Mutating a minibinder against YafP

The target was the putative N-acetyltransferase YafP from Bacillota, or possibly one domain of it: MKFREYQSSDLKEICELFYETITIINKYDYNDEQIRVWSNRRNVLLKQDNFFNSLYTIVAIENNKIVGYGNIDKNGYLDHLYVHKNYQRRHIATLLCDKLENYNKEIKELTVHSSITAKPFFEKRGYKVVKEQTVELDGVNINNYLMKKVIL

The starting binder was: MRIEDLDLTGYRSLEEFKRLMLERIKRVARENRARLLLYERGDNRYVVFEKGDRVWVFIIDENGQLIKQFSADYAEVRDVPLEPFI

A model of the two together, with the target as the first chain:
Amino acid sequence: MKFREYQSSDLKEICELFYETITIINKYDYNDEQIRVWSNRRNVLLKQDNFFNSLYTIVAIENNKIVGYGNIDKNGYLDHLYVHKNYQRRHIATLLCDKLENYNKEIKELTVHSSITAKPFFEKRGYKVVKEQTVELDGVNINNYLMKKVIL
Amino acid sequence: MRIEDLDLTGYRSLEEFKRLMLERIKRVARENRARLLLYERGDNRYVVFEKGDRVWVFIIDENGQLIKQFSADYAEVRDVPLEPFI
Repeated sequence: MKFREYQSSDLKEICELFYETITIINKYDYNDEQIRVWSNRRNVLLKQDNFFNSLYTIVAIENNKIVGYGNIDKNGYLDHLYVHKNYQRRHIATLLCDKLENYNKEIKELTVHSSITAKPFFEKRGYKVVKEQTVELDGVNINNYLMKKVIL
Repeated sequence: MRIEDLDLTGYRSLEEFKRLMLERIKRVARENRARLLLYERGDNRYVVFEKGDRVWVFIIDENGQLIKQFSADYAEVRDVPLEPFI
């Protein structure tokens, strides 16, 4: 297992991983309409190389394949965390979060807007739910959880 | 009405903003055949319109005040999250 920073050539592969994870893994916690509008964001992400380059974005590589990725901004916001459907039980999300959370030692509070699916993972990592909220995405309401962890 | 002509200023609170502007925002999205995203990040509320390769972003603070507005092609967007959650 190798970890490295995102490169522009990764864009297509991570967008496909985004789509597959949502349609295969998140479908158990969201209805079909929610999955459709969320997974279709792949088409927007394919145009956002500069956004991924503007964050600390890392990829996990096994057998020359991207099996997970995640990123964090300068304020301690974890923006993306996605793991390949066939690698869900390999602790990849944990390893990615370990790297992301330790990126900038000046950050004292970490923040995520977690899906229903990811909420237990972040709770185990010491994040606390601040509130449940609803996002409207192309006319479809999708709930998420604002979660925070203070770094001592 | 064009998206860039939408004026989201002059509200005294977030509650007043939500009460007065939500239907207008949705109407503007329909009139322009744009996708509409409404979400929160940090203390801020994001109103985002998307059409083709173009995005219009309005950022409203916890007091209902418009604090930033811009439009760009997706390829040019930096440091502003367009995905509302993991």

All structures and binding effects here were predicted by computer, not measured.

Once E50M+I86A was introduced, the starting design became a far weaker predicted binder. Binder Glu50 had formed a salt bridge with target Arg41. The binder's C-terminal Ile86 had nestled among target residues including Leu81, Val112 and Phe122, its backbone hydrogen-bonded to His113 and Ser115. The mutant could not be placed reliably on the target, so the lost charge, the lost bulk or both may have mattered. The start remained the working design.

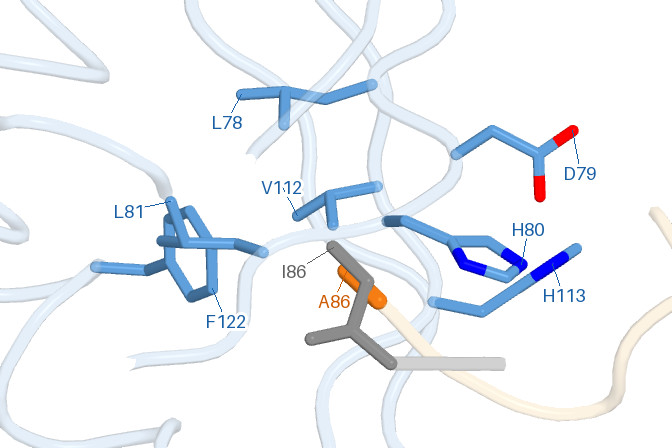
I86A, with the old side chain gray, the new one orange, and target residues including Leu81, Val112 and Phe122 blue. Each close-up shows one of several predicted models, with close polar atoms joined by dashes; the text counts only contacts that most of the models share.

Computed against the working design, D53Q+A75Y was negative for binding. Binder loop residue 53 still touched target Lys47, but neutral glutamine could not keep the salt bridge. In the binder's long C-terminal loop, Tyr75 kept a backbone hydrogen bond to target Asn50 and lost the one to Lys47. A looser hold on that lysine was the likely cost.

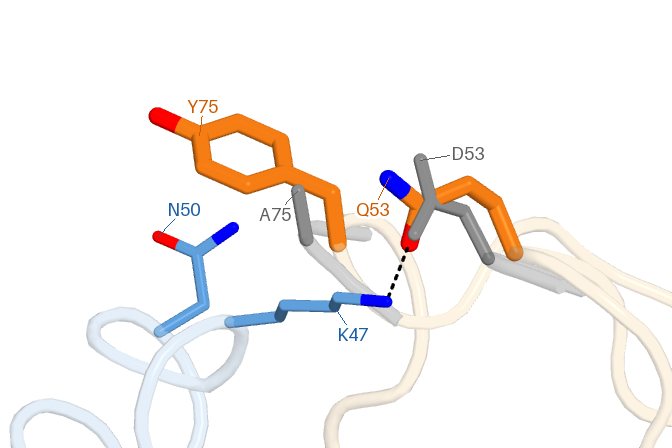
A75Y and D53Q with target Lys47 and Asn50.

For binding YafP, E50D+Y74Q was predicted to be strongly unfavorable. It shortened the acid on the binder's second strand that had paired with target Arg41, and removed a loop ring that had rested on target Val44 and Lys47. No dependable complex emerged to show which loss mattered.

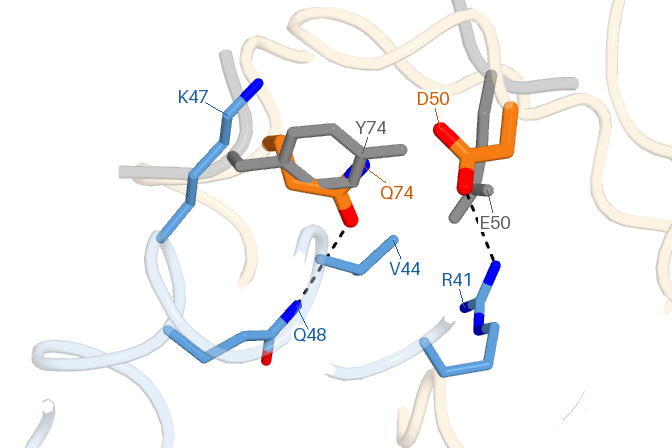
Y74Q and E50D with target Arg41, Val44, Lys47 and Gln48.

With R45K+P81A in place, predicted binding became neither tighter nor weaker. Arg45, on the binder's second strand, had sat near the like-charged target Lys131, whereas Lys45 made no lasting contact. Binder loop residue Ala81 settled against target Phe51, which proline had only grazed. Neither mutation was kept.

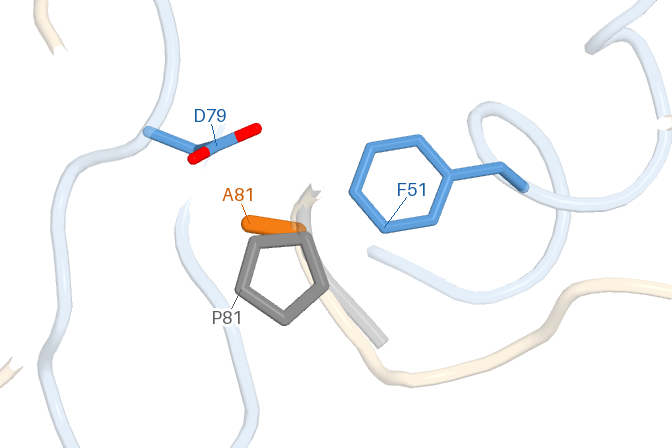
P81A with target Phe51 and Asp79.

Against the working design, R78T+E83Q computed as strongly positive for binding. In the binder's loop, Thr78 kept arginine's contact with target Ser54 and added Asn50. Binder Gln83 gave up a salt bridge to target Arg41 and contact with Leu45, lying instead against Phe18, Arg41 and His80. A neutral side chain may suit that partly aromatic patch better, although the mutations were not tested separately. This mutant became the working design.

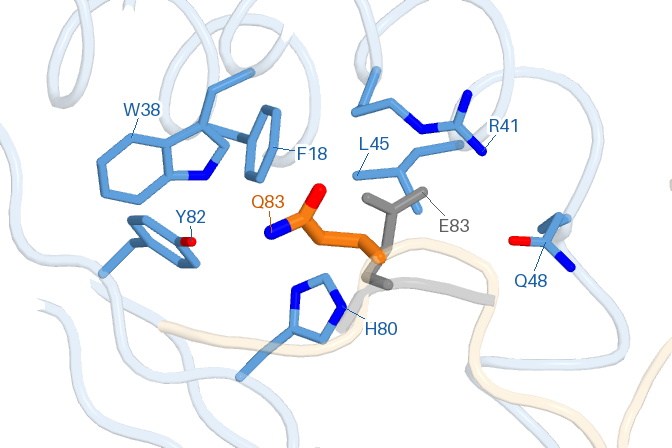
E83Q with target residues including Phe18, Arg41, Leu45 and His80.

R35S+Q83N had no appreciable predicted effect on YafP binding and was not retained. On the binder's first strand, Ser35 removed a positive charge near target Arg41 and hydrogen-bonded to target Asp138. The shorter binder Asn83 still reached target Arg41, but not Phe18 or His80. A gain and a loss may have cancelled.

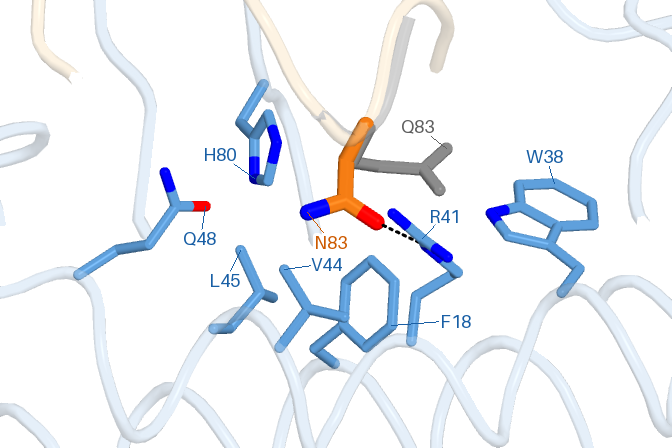
Q83N with target residues including Phe18, Arg41 and His80.

Once V77A+I86Y went in, modelled binding became much weaker. Binder Tyr86 still lay against target His80, Tyr82 and Phe122, but lost the backbone hydrogen bonds to His113 and Ser115, suggesting that the larger ring displaced the terminus. Binder Ala77 also lost the loop's backbone hydrogen bond to target Gln48, so the blame may be shared.

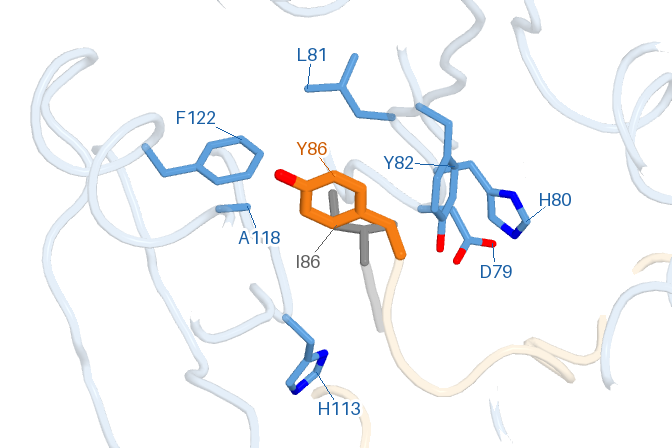
I86Y with target residues including His80, Tyr82, His113 and Phe122.

The computed outcome for Y74H+I86P against the working design was strongly negative, with no trustworthy bound structure. Proline at binder position 86 has no backbone NH to donate and restricts the chain, which plausibly disrupted the pairing with target His113 and Ser115. Binder His74 also offered a smaller, more polar ring where tyrosine had covered target Val44 and Lys47.

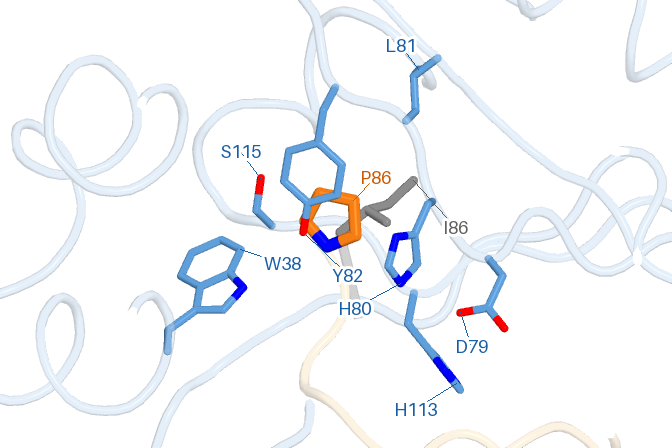
I86P with target residues including His80, His113 and Ser115.

Toward YafP, L36I+R41I was predicted to be neutral, leaving the working design unchanged. On the binder's first strand, Ile36 kept the backbone pairing with target Asp138. Binder Arg41, on the same strand, had touched target Tyr77 and formed a salt bridge with Asp79, while isoleucine leaned on target His113. New backbone hydrogen bonds from binder Thr78 and Pro84 may have compensated.

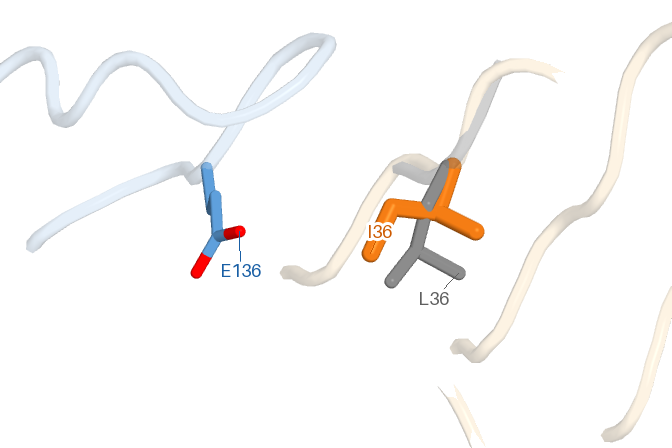
L36I with target Glu136.

With R41W+V77W introduced, the design became a far weaker predicted binder. Binder Trp41 traded the salt bridge to target Asp79 for contact with His113, while binder Trp77 kept its backbone hydrogen bond to target Gln48. The Ile41 mutant had tolerated losing that bridge, so the contacts explained little. Tryptophan's bulk may have been the problem.

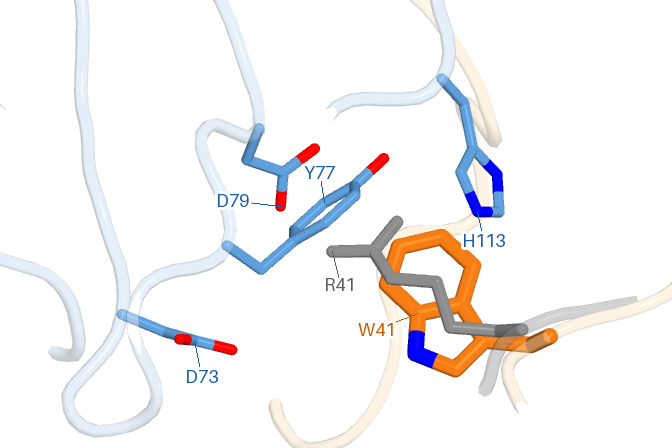
R41W with target Asp73, Tyr77, Asp79 and His113.

Computed against the working design, T78E+Q83F was strongly negative for binding. In the binder's loop, Glu78 lost contact with target Asn50, Phe83 lost target His80, and Val77 no longer hydrogen-bonded to target Gln48. The latter losses had each been tolerated before, which cast suspicion on a long, charged side chain at 78 without isolating it.

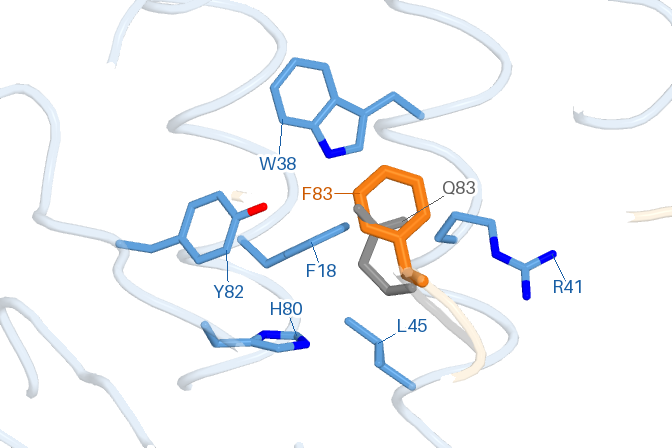
Q83F with target residues including Phe18, Arg41 and His80.

For YafP binding, the prediction for R41W+P84E was highly unfavorable. Binder Trp41 again lay on target Tyr77 and His113 without the Asp79 salt bridge. Binder Glu84 still touched target Val135, but put a charge beside that nonpolar residue and removed proline's rigidity from the loop. Either mutation could have been responsible, though both Trp41 mutants had now fared badly.

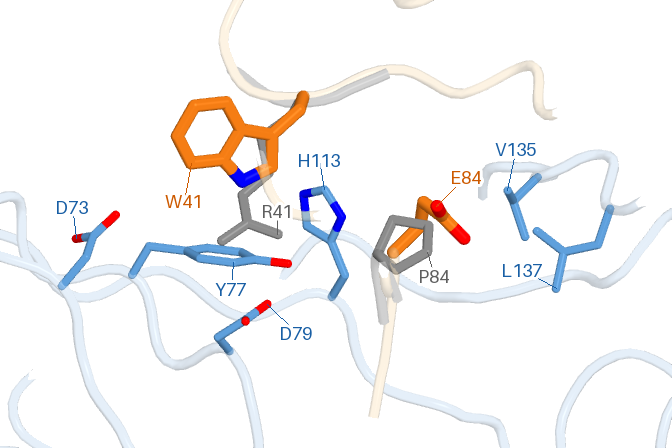
P84E and R41W with target residues including Tyr77, Asp79, His113 and Val135.

After E40P+F85I, the binder was modelled as neither tighter nor weaker. Its first strand lost the Glu40 salt bridge to target Lys131, with Pro40 touching target Gln133. In the binder's tail, Ile85 kept target Trp38 and Ile142, lost His113, Val135 and Asn144, and gained a backbone hydrogen bond to Tyr82. A smaller hydrophobe seemed adequate here, but the pair was not carried forward.

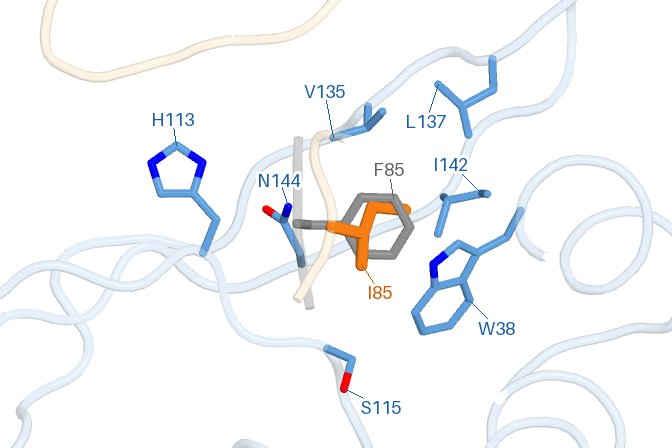
F85I with target residues including Trp38, His113, Val135 and Ile142.

Relative to the working design, K26R+R35S computed as positive for binding. Arg26, on the binder's first helix, preserved the salt bridge to target Glu136. Binder Ser35 again replaced likely repulsion from target Arg41 with a hydrogen bond to target Asp138. That was the clearer chemical gain, but R35S had been neutral alongside Q83N, so Arg26 may have contributed. Both mutations joined the working design.

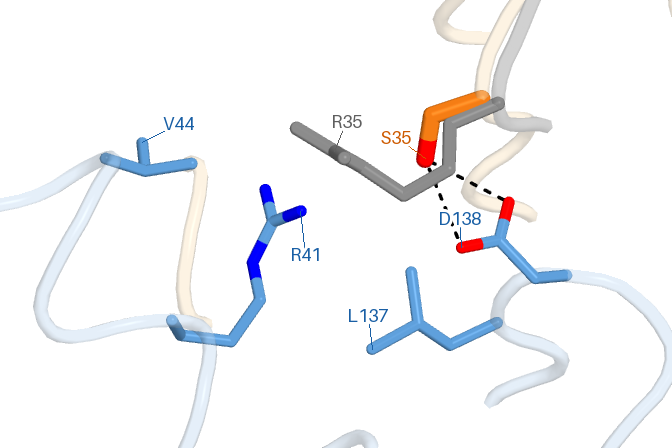
R35S with target Arg41, Val44, Leu137 and Asp138.

S35E+L82A was predicted to be very unfavorable toward YafP. Binder Glu35 gained a salt bridge to target Arg41, but faced the like-charged target Asp138 where serine had made a hydrogen bond. In the binder's loop, Ala82 kept its backbone bond to target Arg41 while offering less nonpolar surface to Val44. Repulsion and lost bulk may both have counted.

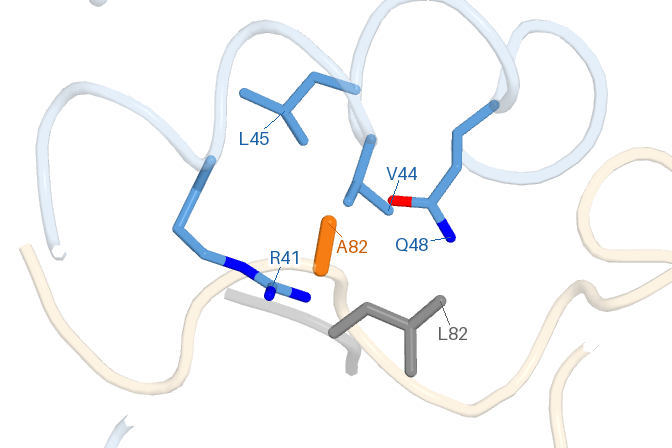
L82A with target Arg41, Val44, Leu45 and Gln48.

Once Y74I+Q83Y was introduced, predicted binding was about as tight as before, and the working design stood. Binder Ile74 kept target Lys47 and exchanged Val44 for Gln48. Binder Tyr83 kept target Phe18 and His80 and added Arg41 and Leu45, so an aromatic ring could apparently fit there.

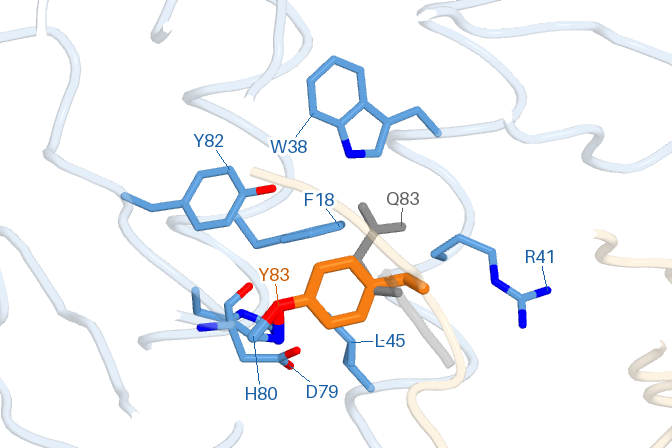
Q83Y with target residues including Phe18, Arg41, Leu45 and His80.

Computed against the working design, S35E+L36Q was negative for binding. Binder Gln36 maintained the backbone pairing with target Asp138, but binder Glu35 again brought an acid up to that aspartate, this time without a salt bridge. The recurrence supported charge repulsion as a cause.

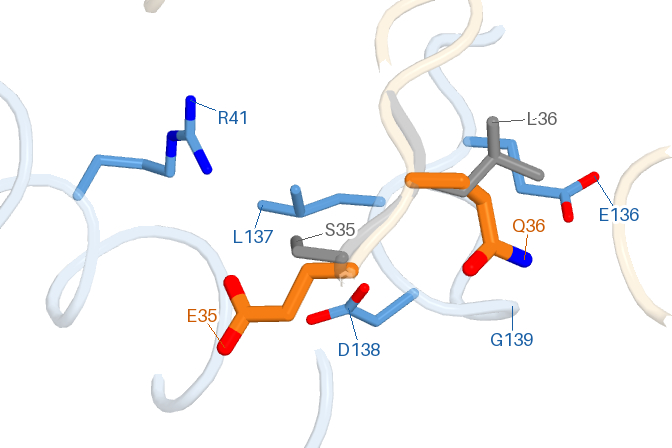
L36Q and S35E with target residues including Arg41, Glu136 and Asp138.

For binding YafP, L36M+E50D was predicted to be unfavorable. Binder Met36 kept its backbone bonds to target Asp138 and added contact with Glu136, and binder Asp50 still paired with target Arg41. The contacts did not explain the drop, though the shorter acid may have reached its partner less comfortably.

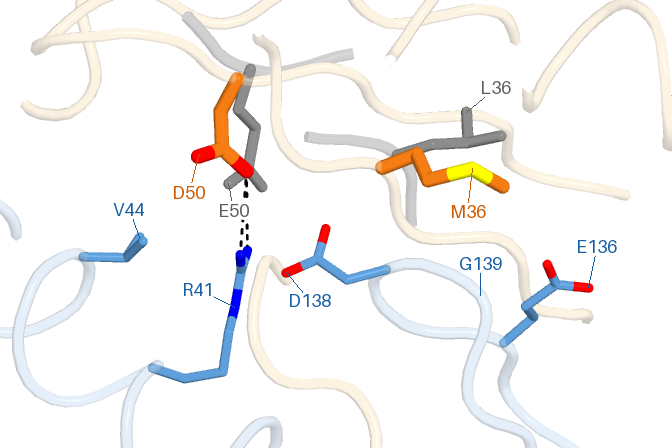
L36M and E50D with target residues including Arg41, Glu136 and Asp138.

With Y74F+Q83I in place, modelled binding became neither tighter nor weaker, and the pair was not kept. Binder Phe74 covered target Val44 and Lys47 as tyrosine had, suggesting that the hydroxyl was dispensable. Binder Ile83 added target Arg41 and Leu45 to the Phe18 and His80 contacts without evident benefit.

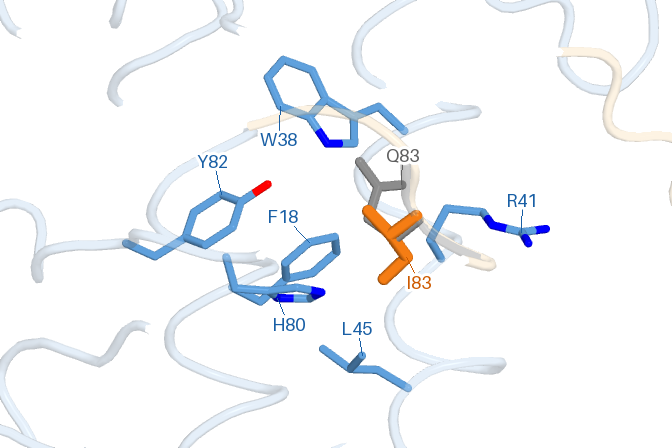
Q83I with target residues including Phe18, Arg41, Leu45 and His80.

The best design overall carried K26R+R35S+R78T+E83Q and was predicted to bind far better than the start: MRIEDLDLTGYRSLEEFKRLMLERIRRVARENRASLLLYERGDNRYVVFEKGDRVWVFIIDENGQLIKQFSADYAEVTDVPLQPFI

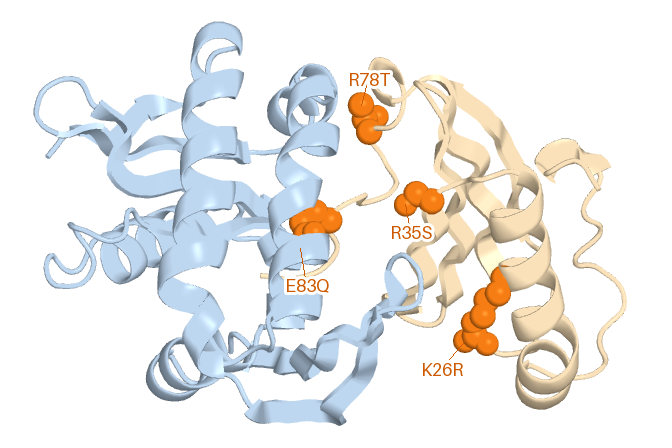
The final complex, with the target pale blue, the binder pale orange, and the side chains that differ from the start as orange spheres.

The predictions favored a binder whose first strand paired, through the backbone of residues 36 and 38, with target Asp138 and Glu136, and whose hydrophobic tail lay against target Trp38, Ile142, Val112 and Phe122. In that tail, they favored proline at 84, phenylalanine or isoleucine at 85, and isoleucine at 86 with its backbone bonded to target His113 and Ser115. Around these anchors, they favored a base at binder 26 for target Glu136, glutamate at binder 50 for target Arg41, and an acid at binder 53 for target Lys47. Small hydroxyl side chains suited binder 35 and 78, several neutral residues served at 83, and tyrosine, phenylalanine or isoleucine served at 74.

Because the mutations came in pairs, single-position advice remains an inference. With that caveat, the predictions argued against alanine, tyrosine or proline at binder 86, glutamate at 35, 78 or 84, tryptophan at 41, and shortening or neutralizing Glu50.